# Designing a minibinder for a hemerythrin-like protein

The target is a hemerythrin-like domain-containing protein from Desulfuromonadaceae.

Target sequence: MSLMYWTPEIAVGVERIDNEHKAMIERVNRLVVAIEEGREEEEIRSLFIFLRDYTQNHFAAEEELMSSIRYPEMDSHIAEHREFRANLDRFEKEIGTEEMTIELRGRFDELIINWLFDHICQRDRALGKFLGA

Starting binder: DDELDEIIAMLKKLQRRLEELARRTKDPKLIRAIRSVKRRVQRALDAVRDFLRGAGDDDDDDERRIIIQRGRFELVFLGRLVKLIEEAIEEEND

Computed backbone of the complex, before any changes:
């Protein structure tokens, strides 16, 4: 069951970036399915592995694009990327091999999942609108 | 508006469930979790209601779709947290 859809209104207009957003949305939808089946803890741990590569490669691609076009909101956008990487690192250290507490799970929802949704649909969408997408 | 009204109704249902669960536990950790989830539910309600009040005077179908997806998204994650709280209270009372 899919709750998040990539659609043209959230396009950035750069094929690599849009494909990376589609891949992220697919991983989030897999997590939604896992939640409905009560097996989300393994999927959450798998998502951290994906996010390590994602934040290195995807953010770098976005930052290079913003620099090349002298995007007016570049500094604040990069600051958000830096903050997310710091939160991801801290959260990864807090999770162990044992079952996550309800409190840790709530912070995962806010700091990781909600952030990704809002970043794609607000900040990256604004970049796309600047590019004429 | 039917989709956004449904999201509001479901969020209100979660609020009522959280109030019921708060009466069923004295565990400080569960009480804190309930309060935290209640705040998130209220924020989600406020976001949908602000959109409906015409904070954007545009009837942009794209913005409506994003708000609907956002609300449905929150319902899945908040609903799971409420379920986990309920299960923890049931274990405590066993």
């Amino acid at each position: 069951m899919s709750l998040m859809y990539w659609t043209p209104e959230i396009a950035v207009g750069v094929e690599r970036i849009d494909n990376e957003h589609k891949a992220m949305i697919e991983r989030v939808n897999r997590l939604v399915v896992a939640i409905e089946e009560g097996r989300e803890e393994e999927e959450i741990r798998s998502l951290f592995i994906f996010l390590r590569d994602y934040t290195q490669n995807h953010f770098a691609a976005e930052e290079e694009l913003m620099s090349s076009i002298r995007y007016p909101e570049m500094d604040s956008h990069i600051a958000e990327h830096r903050e997310f990487r710091a939160n991801l690192d801290r959260f990864e250290k807090e999770i162990g091999t044992e079952e996550m507490t309800i409190e840790l799970r709530g912070r995962f929802d806010e700091l990781i999942i909600n952030w990704l949704f809002d970043h794609i649909c607000q900040r990256d969408r604004a970049l796309g609108k600047f590019l004429g997408a | 508006d039917d989709e956004l009204d449904e999201i509001i109704a479901m969020l209100k249902k979660l609020q009522r469930r959280l109030e019921e669960l708060a009466r069923r536990t004295k565990d400080p950790k569960l009480i804190r979790a309930i309060r935290s989830v209640k705040r998130r539910v209220q924020r989600a309600l406020d976001a949908v209601r602000d959109f409906l009040r015409g904070a954007g005077d545009d009837d942009d179908d794209d913005e409506r779709r994003i708000i609907i997806q956002r609300g449905r998204f929150e319902l899945v994650f908040l609903g799971r947290l409420v379920k986990l709280i309920e299960e923890a209270i049931e274990e405590e009372n066993d």

Every structure and binding effect described here is a computed prediction, not a measurement.

## Round 1

What follows from Q69L, F73T, R80H and L84S, all in binder helix 3? On the target, Gln69 hydrogen-bonds to the Tyr5 backbone, Phe73 meets Val28, Ile113 and Phe117, Arg80 pairs with Glu40, and Leu84 touches Ile102.

The modelled interface deteriorates. Ser84 gains a hydrogen bond to target Arg105, but Leu69 loses the backbone bond, Thr73 covers less nonpolar surface and His80 drops the salt bridge. Any of these losses could contribute.

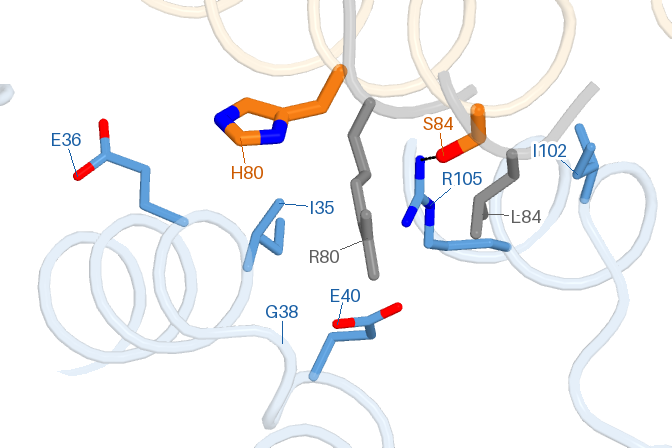
R80H and L84S near target Ile35, Glu40, Ile102 and Arg105, with old side chains gray, new ones orange and target residues blue. These views use one predicted model apiece and draw its polar contacts as dashes; the discussion ignores those that don't recur across predictions.

## Round 2

How does E74L fare? Binder Glu74, in helix 3, hydrogen-bonds to target Asn114 and lies near the similarly charged Glu110.

The modelled interface improves, making this the best design so far. Leu74 rests against target Ile113. Nonpolar contact and relief from repulsion probably outweigh the lost hydrogen bond.

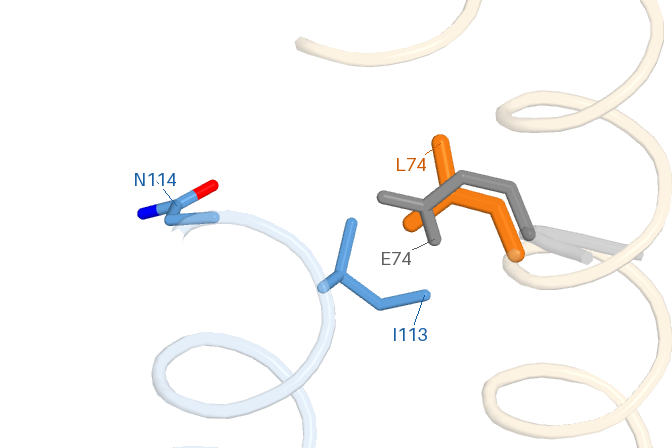
E74L with target Ile113 and Asn114.

## Round 3

What do R40L, R70A, L74S and R80E do together? Binder Arg40 (helix 2), Arg70 and Arg80 form salt bridges with target Glu110, Asp118 and Glu40 respectively, while Leu74 touches Ile113.

The set is expected to reduce affinity. Those bridges vanish, Ser74 only grazes the target, and Glu80 faces the target's negative Glu40. Poorer charge matching is a plausible cause.

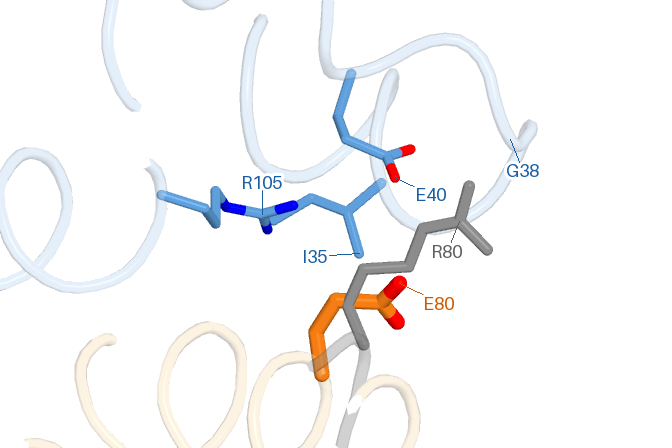
R80E with target Ile35, Glu40 and Arg105.

## Round 4

Where do R65M, F73N, R80M and I85L lead? Binder Arg65 and Arg80 pair with target Glu9 and Glu40, and Ile85 touches Ile102. Phe73 lies in a nonpolar target patch that includes Leu3, Met4, Val28 and Phe117.

The modelled interface deteriorates sharply, and no reliable binding arrangement emerges. Removing salt bridges while putting a polar amide in the patch may be responsible.

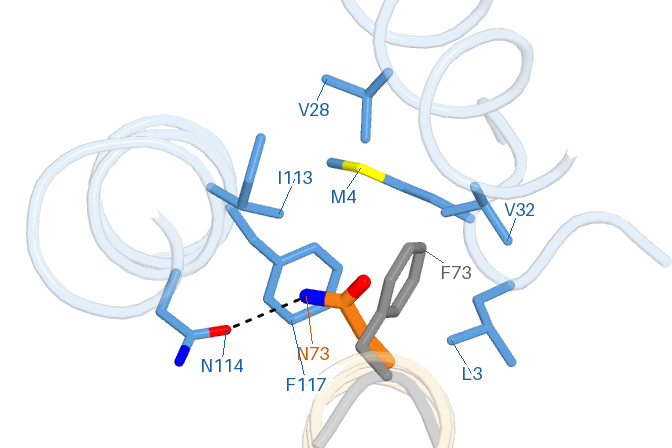
F73N among target Leu3, Met4, Val28, Val32, Ile113 and Phe117.

## Round 5

What about Q69M, F73Q, V76T and L81V? Binder Gln69 touches target Phe117, Phe73 occupies the nonpolar patch, Val76 meets Val32 and Ile35, and Leu81 lies against Arg105.

These swaps are expected to reduce affinity greatly. The binder cannot be placed with confidence, perhaps because positions 73 and 76 both turn polar.

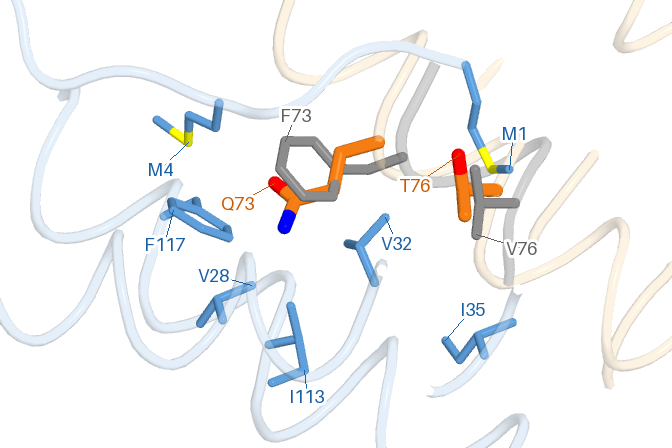
F73Q and V76T with target Met4, Val28, Val32, Ile35 and Phe117.

## Round 6

What does S36F do in helix 2? Binder Ser36 only brushes target Glu103.

The modelled interface deteriorates. Phe36 reaches target Glu103, Gly106 and Arg107, while binder Arg40 switches its salt bridge from target Glu110 to Asp109. The ring may suit this charged surface poorly, or crowd its neighbor.

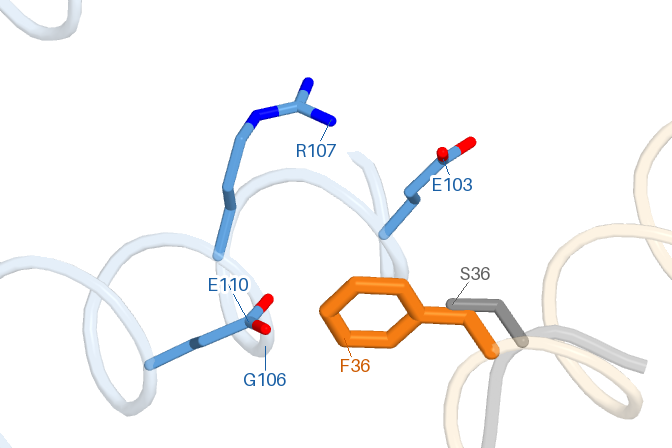
S36F with target Glu103, Gly106, Arg107 and Glu110.

## Round 7

How does D62V play out? Binder Asp62, in helix 3, pairs with target Arg125 but also sits near the negative Glu9.

Predicted affinity is essentially unchanged, and the swap is not kept. Val62 touches both target residues. Losing an attraction and a repulsion together may roughly cancel out.

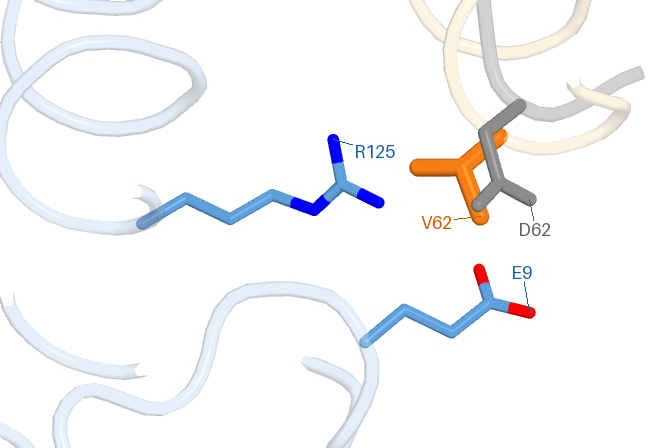
D62V with target Glu9 and Arg125.

## Round 8

What is the effect of L81M? Binder Leu81, in helix 3, rests against target Arg105.

The swap is expected to reduce affinity. Met81 keeps that contact and adds target Ile102 and Gly106, so the contacts do not explain the result.

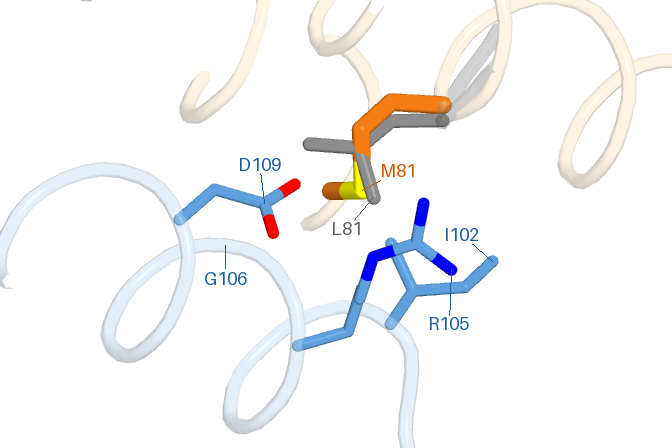
L81M with target Ile102, Arg105 and Gly106.

## Round 9

What happens with V76T alone? Binder Val76, in helix 3, nestles against target Val32 and Ile35.

The modelled interface deteriorates severely. Thr76 hydrogen-bonds to target Ser2 and keeps Ile35 but loses Val32. Threonine is about valine's size, so its hydroxyl is the likely mismatch on this nonpolar surface.

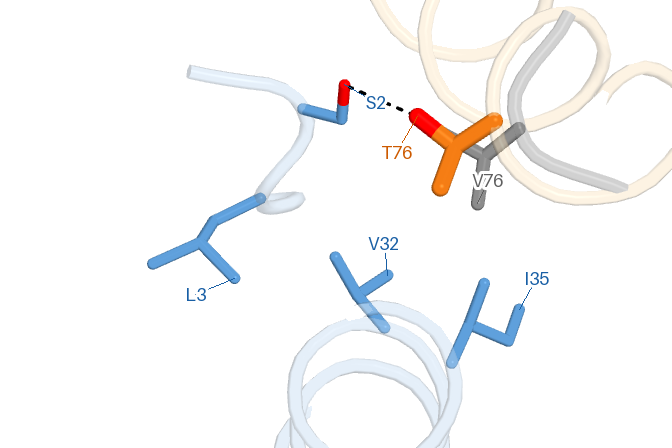
V76T with target Ser2, Leu3, Val32 and Ile35.

## Round 10

How does R65K compare? Binder Arg65, in helix 3, forms a salt bridge with Glu9 in a target loop.

A large reduction in affinity is expected. Lys65 holds no lasting contact, and binder Phe73 loses target Leu3 and Met4. Charge alone seems insufficient, and arginine's reach and broad hydrogen-bonding tip may matter.

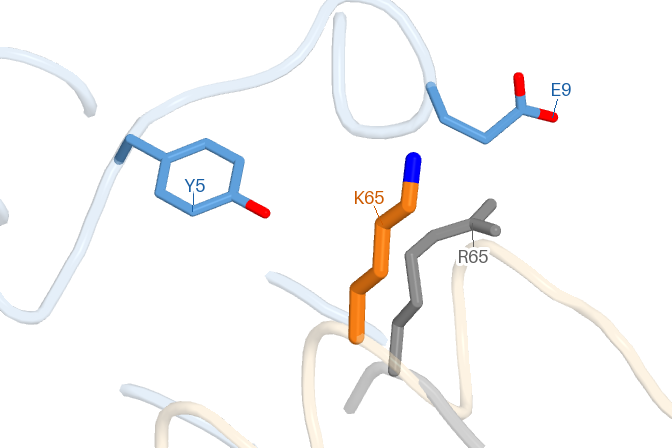
R65K with target Tyr5 and Glu9.

## Round 11

What comes of R72P, F73M, R80Q and L81F? Binder Arg72 grazes target Leu3, Phe73 fills the nonpolar patch, Arg80 pairs with Glu40, and Leu81 touches Arg105.

The modelled interface deteriorates. Met73 loses target Leu3, Ile113 and Leu116, Gln80 trades the salt bridge for hydrogen bonds, and Phe81 adds Ile102 and Gly106. Proline may also strain helix 3, though no swap is isolated.

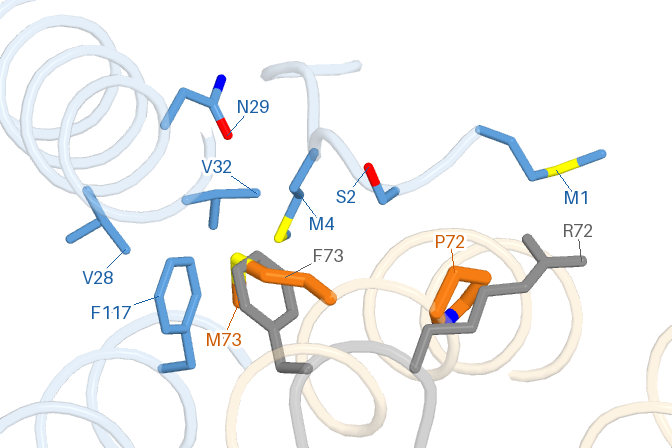
F73M and R72P with target Met1, Ser2, Met4, Val28, Val32 and Phe117.

## Round 12

How do R65Q, F73A, F77L and L81F fare? Binder Arg65 pairs with target Glu9 and Leu81 touches Arg105. Phe73 covers the nonpolar patch, beside Phe77 on target Leu31, Ile35, Asp109 and Ile113.

They are expected to reduce affinity substantially. Gln65 disengages, Ala73 retains only target Leu3 and Phe117, and Leu77 meets just Leu3 and Ile113. Phe81's wider reach apparently cannot compensate.

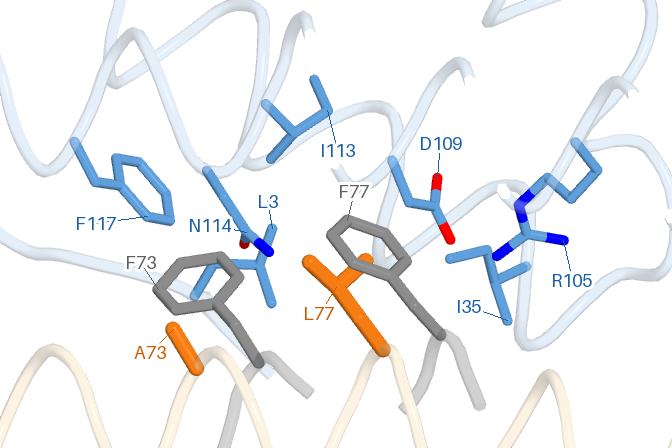
F73A and F77L with target Leu3, Ile35, Asp109, Ile113 and Phe117.

## Round 13

What results from R40K, R70V, R72A and L81K? Binder Arg40 pairs with target Glu110, Arg70 bonds to Asn114 and Asp118, Arg72 skims Leu3, and Leu81 touches Arg105.

The modelled interface deteriorates drastically, leaving no dependable pose. Valine cannot make Arg70's polar bonds, and Lys81 might repel target Arg105, but the cause is uncertain.

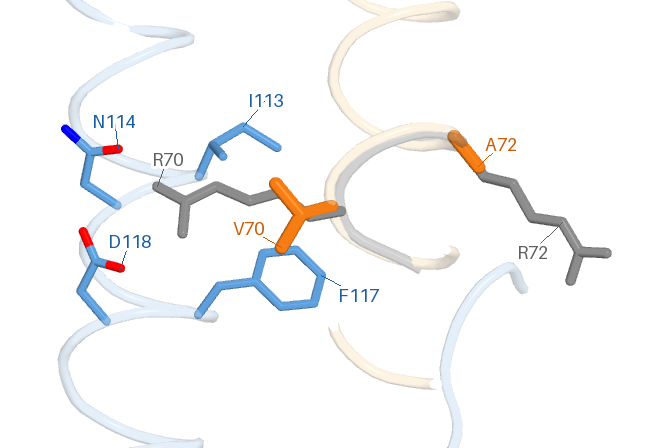
R70V and R72A overlaid on the earlier design's pose, with target Ile113, Asn114, Phe117 and Asp118.

## Round 14

What do R43Y, D62N, Q69M and R80V bring? Binder Arg43 (helix 2), Asp62 and Arg80 pair with target Glu110, Arg125 and Glu40 respectively, and Gln69 touches Phe117.

The combination is expected to reduce affinity markedly. Met69 adds target Met4 and Tyr5, but those salt bridges disappear. Since position 62 tolerates losing its charge, the arginines are likelier suspects.

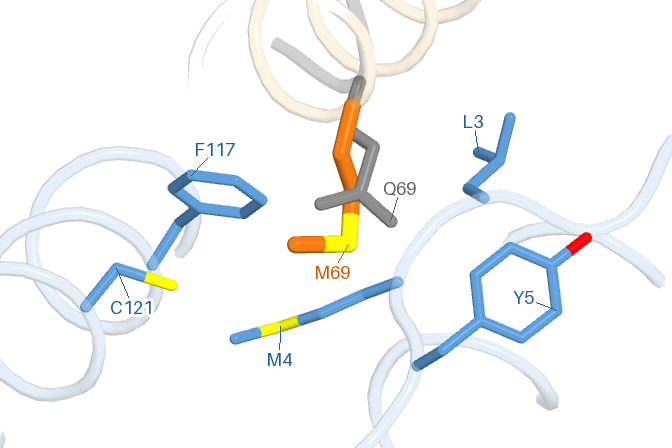
Q69M with target Met4, Tyr5 and Phe117.

## Round 15

What about D5E, R43K, D62V and D94S? Binder Asp5 (helix 1) and the terminal Asp94 make no persistent target contact. Arg43 pairs with target Glu110, and Asp62 with Arg125.

The modelled interface holds about level, and the swaps are not carried forward. Lys43 preserves the bridge, Val62 behaves as before and the others stay clear of the target, which probably explains the tie.

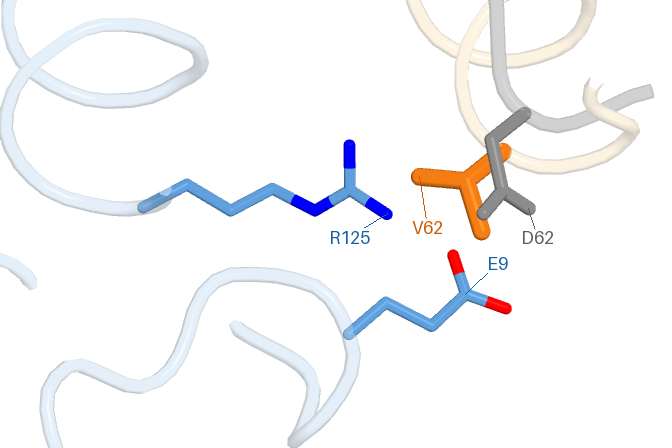
D62V with target Glu9 and Arg125.

## Round 16

Where do R40E, V76M, L81N and I85V lead? Binder Arg40 touches target Gly106 and pairs with Glu110. Val76 meets target Val32 and Ile35, Leu81 meets Arg105, and Ile85 meets Ile102.

The modelled interface deteriorates greatly. Met76 and Val85 keep their partners, binder Glu40 sits near the negative target Glu110, and Asn81 leaves Arg105 to hydrogen-bond with Asp109. Repulsion or lost packing could contribute.

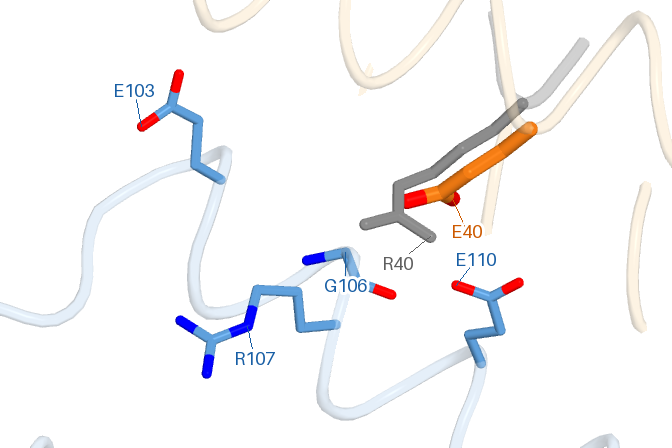
R40E with target Glu103, Gly106, Arg107 and Glu110.

## Round 17

How do R40E, D62V, L74E and V76F fare? Binder Arg40 and Asp62 pair with target Glu110 and Arg125, Leu74 touches Ile113, and Val76 meets Val32 and Ile35.

The set is expected to enhance affinity and becomes the best design so far. Phe76 adds target Leu3 and Glu36, while binder Arg80 gains a bridge to Asp109. Val62 touches target Glu9 and Arg125, and the restored Glu74 keeps Ile113.

Binder Glu40 lies near the negative target Asp109, so R40E is tolerable here and may not explain round 16. Phe76's broader coverage could drive the gain, but it is not tested alone.

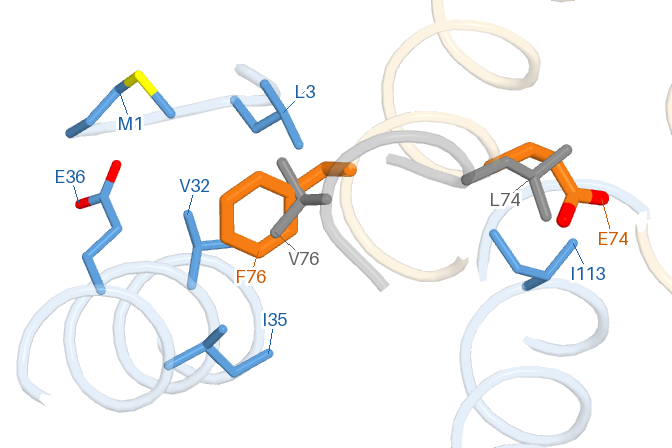
V76F and L74E with target Leu3, Val32, Ile35, Glu36 and Ile113.

## Round 18

What does F77L do by itself? Binder Phe77, in helix 3, contacts target Leu31, Ile35, Asp109, Ile112 and Ile113.

The modelled interface deteriorates. Leu77 keeps only target Asp109, suggesting that it is too small to reach the nonpolar residues the ring covers.

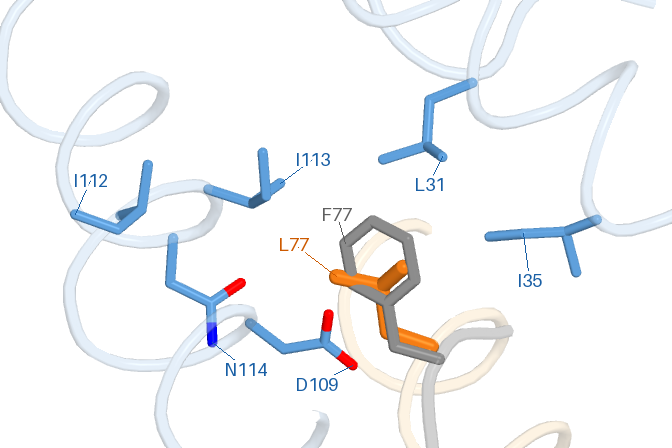
F77L with target Leu31, Ile35, Asp109, Ile112 and Ile113.

## Round 19

What follows from E40V, R70D, R80A and L84I? Binder Glu40 touches target Gly106, Arg70 lies along Ile113 and Phe117, Arg80 pairs with target Glu40 and Asp109, and Leu84 meets Ile102.

These swaps are expected to reduce affinity steeply, and no trustworthy complex is predicted. Removing Arg80's bridges and placing Asp70 near target Asp118 are possible causes.

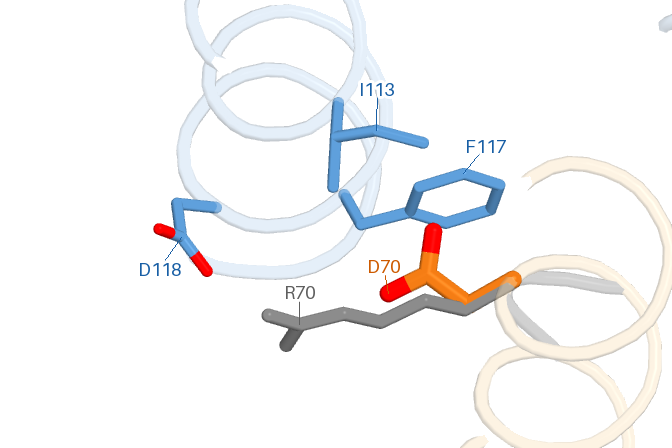
R70D overlaid on the earlier design's pose, with target Ile113, Phe117 and Asp118.

## The final design

The best design overall comes from round 17. It differs from the start by R40E, D62V and V76F, with E74L having been reversed. Its interface is confidently modelled, and its predicted affinity exceeds that of the starting binder.

Final binder: DDELDEIIAMLKKLQRRLEELARRTKDPKLIRAIRSVKREVQRALDAVRDFLRGAGDDDDDVERRIIIQRGRFELFFLGRLVKLIEEAIEEEND

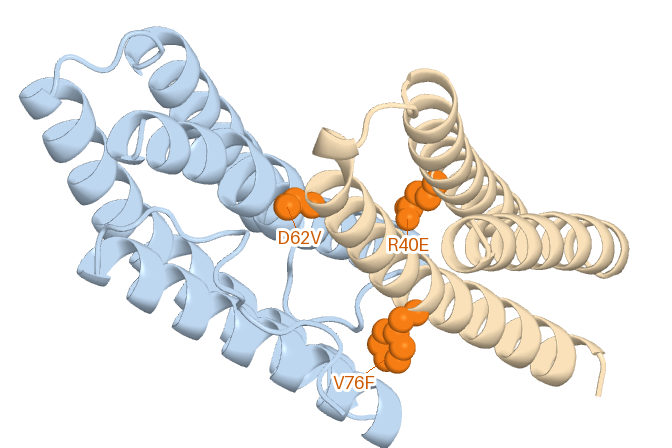
The final complex, with the target pale blue, the binder pale orange and side chains that differ from the start as orange spheres.

## What this target wants from a binder

The predictions favor a nonpolar face on binder helix 3, with phenylalanines at 73, 76 and 77 covering target Leu3, Val28, Val32, Ile35, Ile113 and Phe117. Single swaps argue against a hydroxyl at 76 or a smaller side chain at 77. Every design replacing Phe73 fares worse, although each has other changes. Binder Leu81, Leu84 and Ile85 extend this face to target Ile102.

Around that core, the predictions favor arginine at binder position 65 for target Glu9, where even lysine falls short. Grouped swaps also suggest keeping Arg80 for target Glu40 and Asp109, Arg70 along Ile113 and Phe117, and a positive charge at 43 for Glu110. Binder positions 40, 62 and 74 allow more variety, depending on accompanying swaps.

The models disfavor polar residues in the core and the loss of several salt bridges at once. Phe36 and Met81 in the binder also fare worse, so touching more of the target does not by itself raise predicted affinity.